# Substitutions in a nanobody directed at holo-[acyl-carrier-protein] synthase

The target is a bacterial holo-[acyl-carrier-protein] synthase, the enzyme that attaches phosphopantetheine to acyl carrier protein. The site is a largely helical surface with adjoining loops, where charged side chains lie beside hydrophobic ones.

Target sequence: MSTHKIKKPGIMVAGIGVDIVSVQRIRKLSEKWPLHFGNKIFTDAEIEYCTSKTGSAVFQSFAVRFAAKEAFKKALTAAGKNLFLNWKDVWVAHSKDDVPVLQFSNRLKNETAHWRFHVSLSHESTVAVAVVLIETKD

Starting nanobody (VHH, 118 residues): QVQLVESGGGLVRPGGSLRLSCAASGSITDLLVVGWYRQAPGKQRELVARILYTGYTYYADSVKGRFTISRDNAKNAVYLQMNSLKPEDTAVYYCNAKQLGALWLEYWGQGTQVTVSS

Predicted complex (target, then binder):
């Protein structure tokens, strides 16, 4: 009786990364470096988005984007890539459905083109978390 | 302790132009973002345009292509050039500035009336 082998799907998880960031850490960085903090870490589009929020949501939005950049780095390492990354080489943007997505600088586009990236963000008053999942393409 | 004073509002016919000015008492180079908001009668205040200290600009969809925000560091002022004005642009226009630190510091002007009517 021959066994029928099921072909593996052509899409596999290549890596996953998670990062947790204290919102207070972001507040302390912004206090110490009020313009340089934003400009060194976040794109102008990220700064504009985060500053469109009110109250504590501003710092929470910065914190979760910081976590997303760190989670991306961890996901790449888990996928066997040890790339030199500048802070602004990856950022959170939103699709037309207001779903967070990762975007990349031209510098990274060739090195990331053969993968699909997923990001999920969550935050509350004190803590932000981001998860990045790397998926192989067909 | 930043004080914001708007000027340049008034009455204009549809299709006309106005230029709003926002003068700041402190240096605008210390402000992370400066912007214009508007509130029409019976409506919630809405964002019109923002400019970051880097020069990056953002516009609401309803004003893209018609309005231009700019800054002049030498005059310590932010401007909103409003072209092709429509009756729907009728509102009180407010200058807003935000400063990042340990806390958000947010400053509002008193507002300037813009009325677009035939």
């Amino acid at each position: 009786m021959s066994t029928h082998k099921i072909k593996k799907p052509g899409i596999m998880v290549a890596g996953i990364g998670v990062d947790i960031v204290s919102v207070q850490r972001i507040r302390k960085l912004s206090e110490k470096w009020p313009l340089h903090f934003g400009n060194k870490i976040f794109t102008d589009a990220e700064i504009e988005y985060c500053t469109s929020k009110t109250g504590s949501a501003v710092f929470q939005s910065f914190a979760v984007r910081f976590a997303a950049k760190e989670a991306f780095k961890k996901a790449l390492t888990a996928a066997g890539k040890n790339l030199f990354l500048n802070w602004k080489d990856v950022w959170v943007a939103h699709s037309k459905d207001d779903v967070p997505v990762l975007q990349f600088s031209n510098r990274l586009k060739n090195e990331t083109a053969h993968w699909r990236f997923h990001v999920s963000l969550s935050h509350e008053s004190t803590v932000a978390v981001a998860v990045v999942l790397i998926e192989t393409k067909d | 302790q930043v004080q914001l004073v708007e000027s340049g509002g008034g009455l204009v016919r549809p299709g006309g132009s106005l230029r709003l000015s926002c003068a700041a008492s402190g240096s605008i180079t210390d402000l992370l973002v400066v912007g214009w908001y508007r509130q029409a009668p019976g409506k919630q205040r809405e964002l019109v345009a923002r400019i970051l200290y880097t020069g990056y600009t953002y516009y609401a969809d309803s004003v893209k292509g018609r309005f231009t925000i700019s800054r002049d560091n030498a005059k310590n002022a932010v401007y909103l050039q409003m072209n092709s004005l429509k009756p729907e642009d009728t509102a009180v226009y407010y200058c807003n500035a935000k400063q990042l630190g340990a806390l958000w510091l947010e400053y509002w002007g008193q507002g300037t009336q813009v009325t677009v009517s035939s």

Numbering is sequential along each chain and follows no antibody scheme. All structures and binding effects are computed, not measured. Each candidate carries substitutions in the binder and is compared with the reference, the best design so far, which is initially the starting nanobody.

## 1. T29Y/V33A/R50F/L103D

Binder R50, in CDR2, forms a salt bridge with target E48, hydrogen-bonds to T51 and lies against S52. Binder T29, V33 and L103 only graze target L35, T51 and F59, respectively.

The candidate is predicted to bind far worse and is discarded. It cannot be placed reliably on the target. Losing the arginine's polar contacts is a plausible cause, but the other substitutions may contribute.

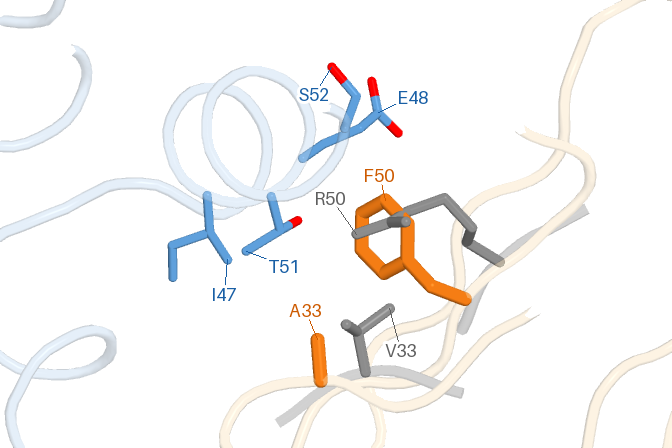
R50F and V33A near target I47, E48, T51 and S52, with old side chains gray, new ones orange and target residues blue. Only one of the repeated predictions is pictured each time, with dashes for its possible hydrogen bonds; the description keeps to bonds found in a majority of the models.

## 2. L100M

In CDR3, binder L100 rests against target F59. Replacing it with methionine is predicted to be neutral, so the reference stands. M100 reaches target S30 and F62 as well as F59, suggesting that this aromatic patch accepts either aliphatic side chain without rewarding the extra reach.

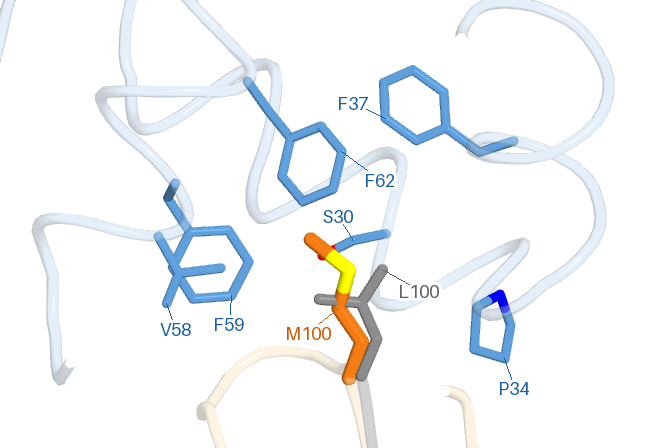
L100M with target S30, F59 and F62.

## 3. Y56P/Y58H/L100R/A102V

Binder Y56 covers target D44, A45 and E48, and binder Y58 also meets E48. In CDR3, L100 contacts target F59 and A102 contacts target E31.

Predicted affinity falls sharply, and the reference is kept. No dependable binding mode emerges. Proline may distort the CDR2 strand, and arginine may suit the aromatic patch poorly, but neither effect is isolated.

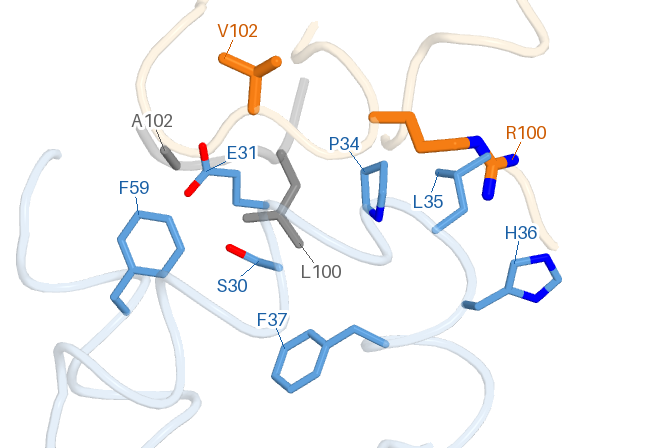
L100R and A102V, laid onto the reference pose, near target S30, E31 and F59.

## 4. Y58L

Binder Y58, on the flank of CDR2, lies against target E48. Predicted affinity is essentially unchanged with leucine, which is not adopted. L58 keeps the E48 contact, while binder Y56 loses touch with target A45. The aromatic ring at position 58 appears dispensable.

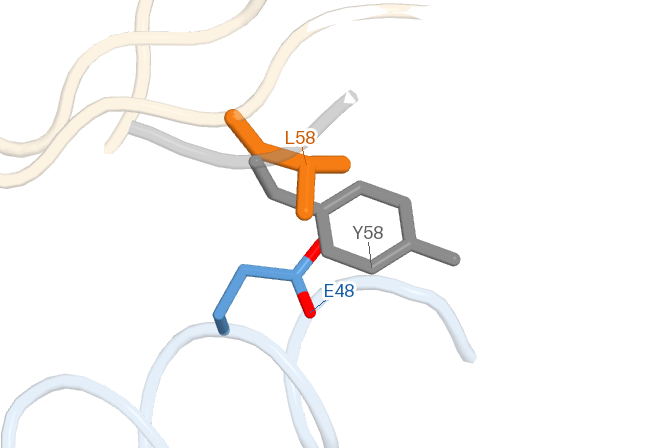
Y58L beside target E48.

## 5. L52M

Binder L52, in CDR2, nestles among target D44, I47 and E48 on one helix. Methionine is predicted to destabilize the complex severely and is rejected. The model finds no convincing pose. Since both residues are hydrophobic, leucine's compact, branched shape probably matters here.

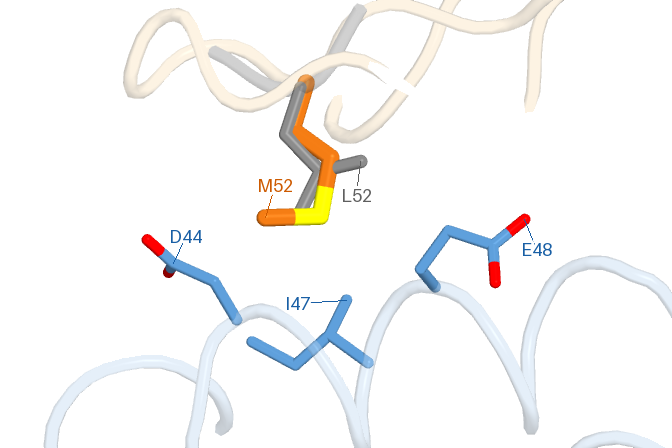
L52M with target D44, I47 and E48.

## 6. G101L

Binder G101, in CDR3, hydrogen-bonds through its backbone to target S30. The candidate is predicted to bind about as well as the reference, which remains in place.

The pose shifts, and L101 meets target P34 instead. Binder Y53 exchanges its contacts with target L35 for a hydrogen bond to N39, and binder L100 leaves target F59. Binder T54 and K98 settle against target D44 and T51, respectively. Gains and losses seem to cancel.

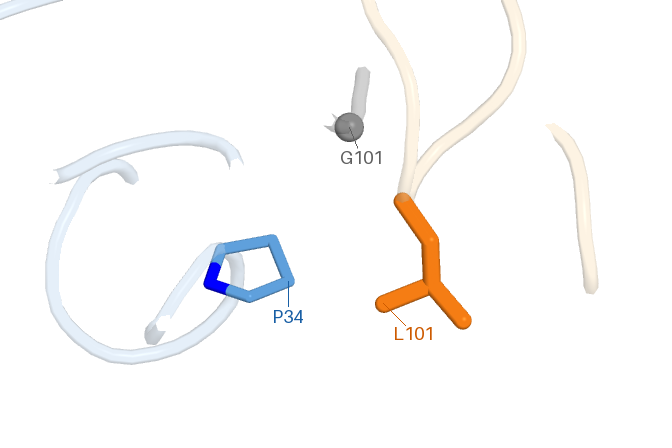
G101L near target P34, with the old binder laid onto the new pose.

## 7. L32I

Binder L32, in CDR1, touches target I47. With its isomer isoleucine, predicted affinity rises, and the candidate becomes the reference.

I32 contacts target L35 and T51 as well as I47, and binder Y53 gains a hydrogen bond to the backbone of target N39. Branching closer to the backbone probably fits this largely nonpolar patch more closely.

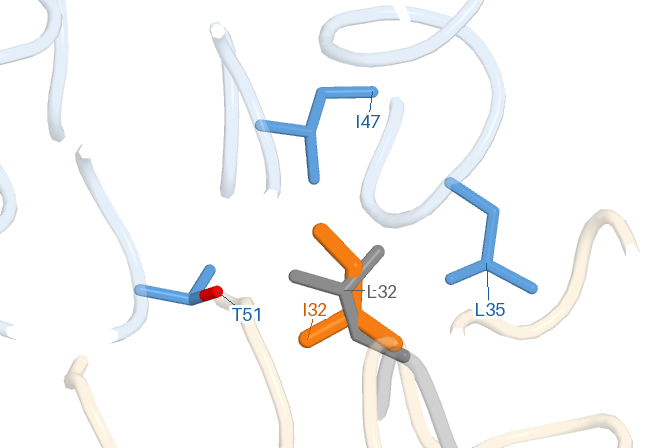
L32I among target L35, I47 and T51.

## 8. L52F

Binder L52 still sits against target D44, I47 and E48. Phenylalanine is predicted to be strongly deleterious, and leucine stays. The variant has no well-defined position on the target, possibly because a rigid ring cannot fit the space beside the helix.

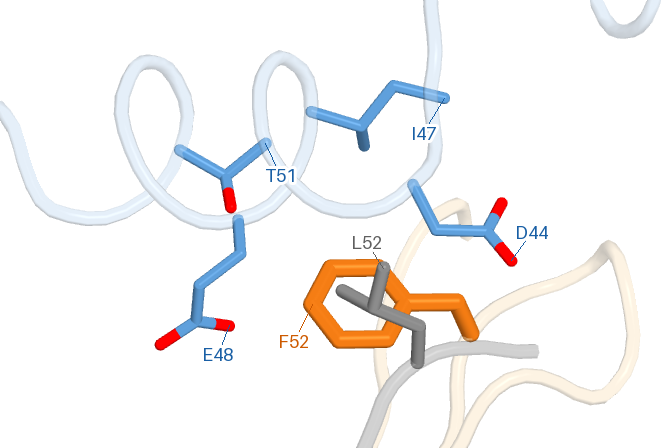
L52F with target D44, I47, E48 and T51.

## 9. L52R

Binder L52 touches two acidic target residues, D44 and E48, along with nonpolar I47. The arginine variant is predicted to bind much worse and is dropped. No reliable complex is modelled. Together with the methionine and phenylalanine results, this suggests that fit at this position matters more than complementary charge.

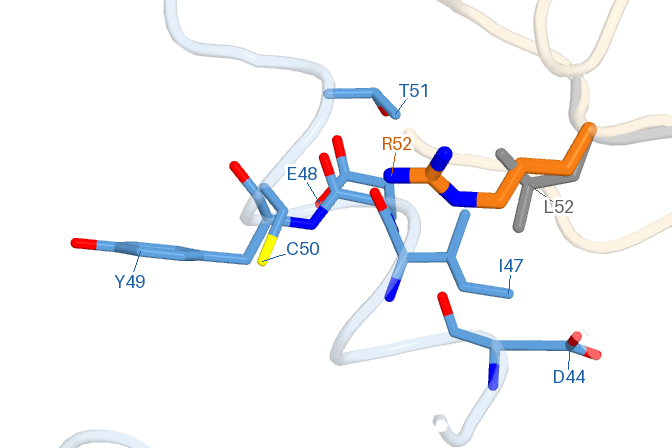
L52R, laid onto the reference pose, near target D44, I47 and E48.

## 10. A102K

Binder A102, in CDR3, lies against target E31. Lysine is predicted to be neutral and is not carried forward. K102 touches E31 without forming a salt bridge, so a nearby opposite charge seems insufficient for a gain.

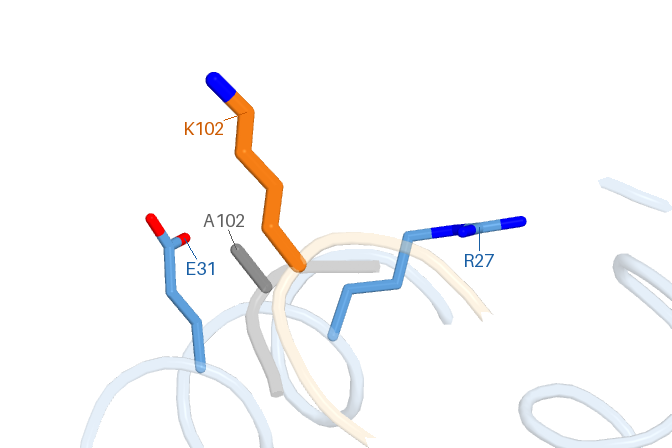
A102K near target R27 and E31.

## 11. W104F

Binder W104, in CDR3, contacts target T51, V58 and F59. Phenylalanine is predicted to stabilize the complex, giving a new reference. F104 touches the same residues, so the contacts do not explain the gain. The smaller ring may simply sit more comfortably on this hydrophobic surface.

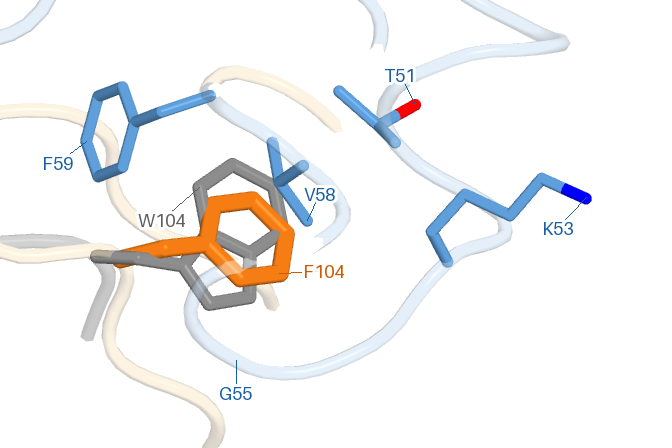
W104F against target T51, V58 and F59.

## 12. T54Y

Binder T54, in CDR2, hydrogen-bonds to target D44. Predicted affinity falls with tyrosine, so threonine is retained.

Y54 leans on target N39, and the D44 bond disappears. Binder I32 loses target T51, binder L52 loses E48, and binder Y53 loses its bond to the L35 backbone. The bulky ring probably both removes a polar anchor and unsettles its neighbors.

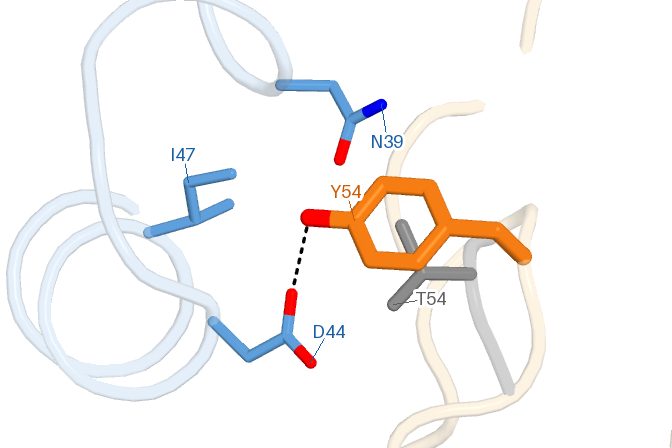
T54Y with target N39, D44 and I47.

## 13. L31M/Y53F/Q99Y

Binder Y53 lies against target L35 and N39 and hydrogen-bonds to both backbones. Binder L31 brushes target L35, while Q99 has no lasting partner on the target.

This combination is predicted to be beneficial and becomes the reference. F53 keeps the ring contacts without the hydrogen bonds, and M31 and Y99 only skim target L35 and P34, respectively. Binder L100 loses packing with target S30, and binder F104 with F59. The hydroxyl at position 53 appears unnecessary, but the contacts do not account for the gain, and no single substitution can be credited.

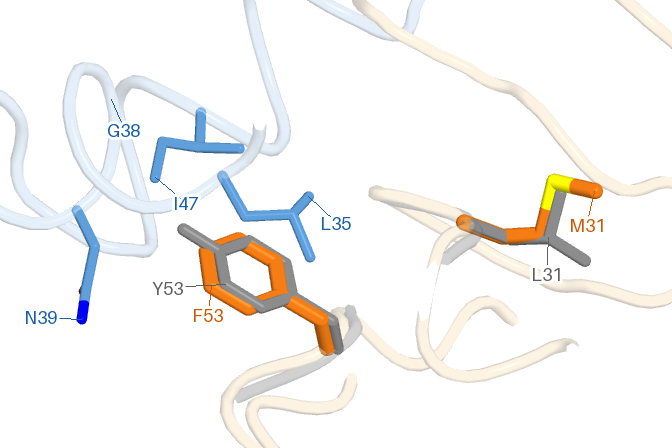
Y53F and L31M near target L35, N39 and I47.

## 14. R50Y/L52I/Y99W

Binder R50 pairs with the charge of target E48 and touches S52. Binder L52 meets target D44, I47 and E48, and binder Y99 grazes P34.

The candidate is predicted to bind worse and is set aside. Y50 touches E48 without a salt bridge, I52 keeps only D44 and I47, and W99 makes no persistent target contact. Binder Y56 and Y58 also lose E48. A weaker hold on this glutamate is the likely cause, though the substitutions cannot be separated.

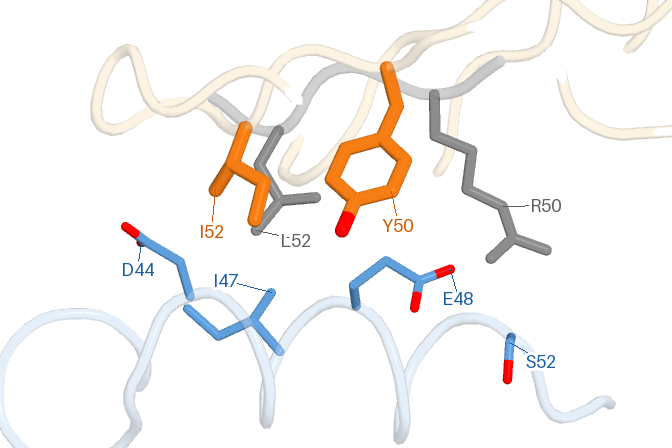
L52I and R50Y with target D44, I47, E48 and S52.

## 15. I32N/F53Q/L100R

Binder I32 contacts target L35, I47 and T51, and binder F53 contacts L35 and N39. Binder L100 rests on target F59 and F62 and bonds through its backbone to S30.

The substitutions are predicted to destabilize the complex greatly, and none is kept. No credible pose remains. All three put polar groups against largely nonpolar surface, which probably costs packing, although their individual shares are unknown.

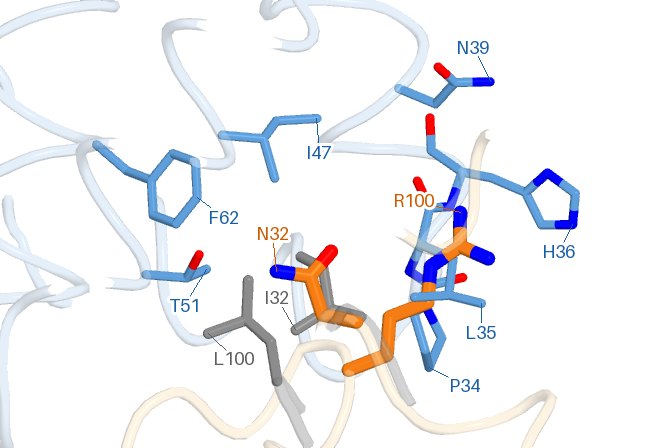
L100R and I32N, laid onto the reference pose, near target L35, I47, T51 and F62.

## 16. T29A/Y56W/Y58K/A102F

Binder T29 lightly touches target L35. Binder Y56 covers target D44 and E48, Y58 meets E48, and A102 meets E31.

Predicted affinity rises, and the candidate replaces the reference. A29 and W56 keep their predecessors' contacts. K58 adds a salt bridge to target E48, while F102 spreads over target R27, K28 and E31 and bonds to R27 through its backbone. Binder R50 gains packing and a backbone hydrogen bond at E48, and binder F104 regains target F59, but binder G101 loses its bond to S30. The new charge pair and wider aromatic contact may both help, though neither is tested alone.

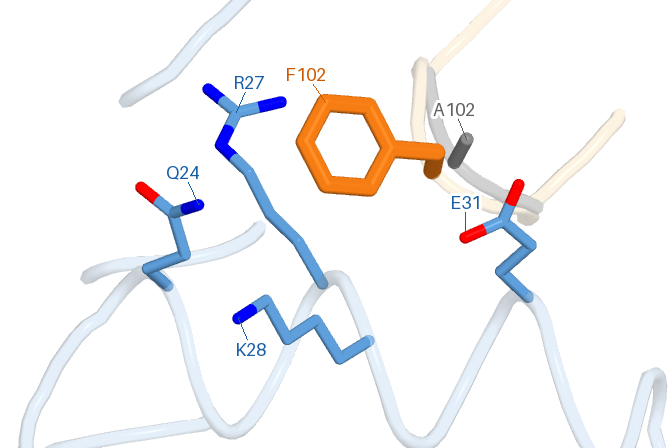
A102F with target Q24, R27, K28 and E31.

## Final design and requirements of the site

The best design is candidate 16, which carries T29A/L31M/L32I/Y53F/Y56W/Y58K/Q99Y/A102F/W104F. It is predicted to bind far better than the starting nanobody, with a confidently modelled interface.

Final sequence: QVQLVESGGGLVRPGGSLRLSCAASGSIADMIVVGWYRQAPGKQRELVARILFTGWTKYADSVKGRFTISRDNAKNAVYLQMNSLKPEDTAVYYCNAKYLGFLFLEYWGQGTQVTVSS

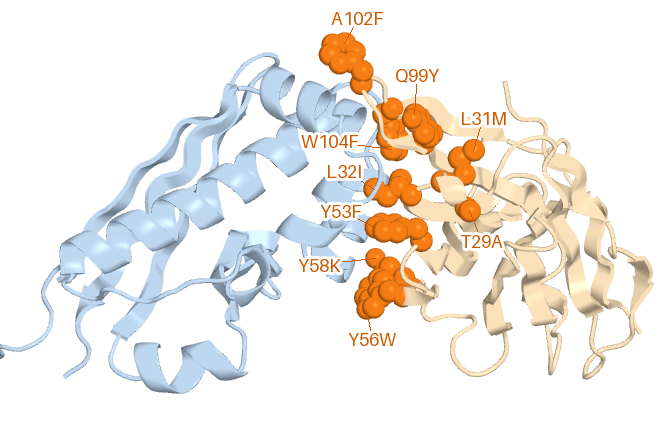
The final complex, with the target pale blue, the binder pale orange and side chains that differ from the start as orange spheres.

The predictions favor a CDR2 fitted closely to the target helix bearing D44, I47 and E48. Leucine at binder position 52 holds the center, T54 supplies a small hydrogen-bond donor to target D44, and R50 pairs with target E48. Aromatic W56 and positive K58 complete this region, although their support comes only from a combined change.

On either side, the predictions favor hydrophobic side chains of suitable shape. Binder I32 and F53 cover target L35 and I47. Leucine or methionine at binder position 100 meets target F59 and F62, and phenylalanine is preferred to tryptophan at 104, against target T51, V58 and F59. At the margins, binder K98 bonds to the backbone of target T51, and binder F102 lies along target R27, K28 and E31.

The predictions argue most clearly against replacing binder L52, even conservatively, and against a bulky ring at position 54. Removing R50 or placing polar residues at binder positions 32, 53 and 100 also appears unfavorable, on evidence from combined substitutions alone.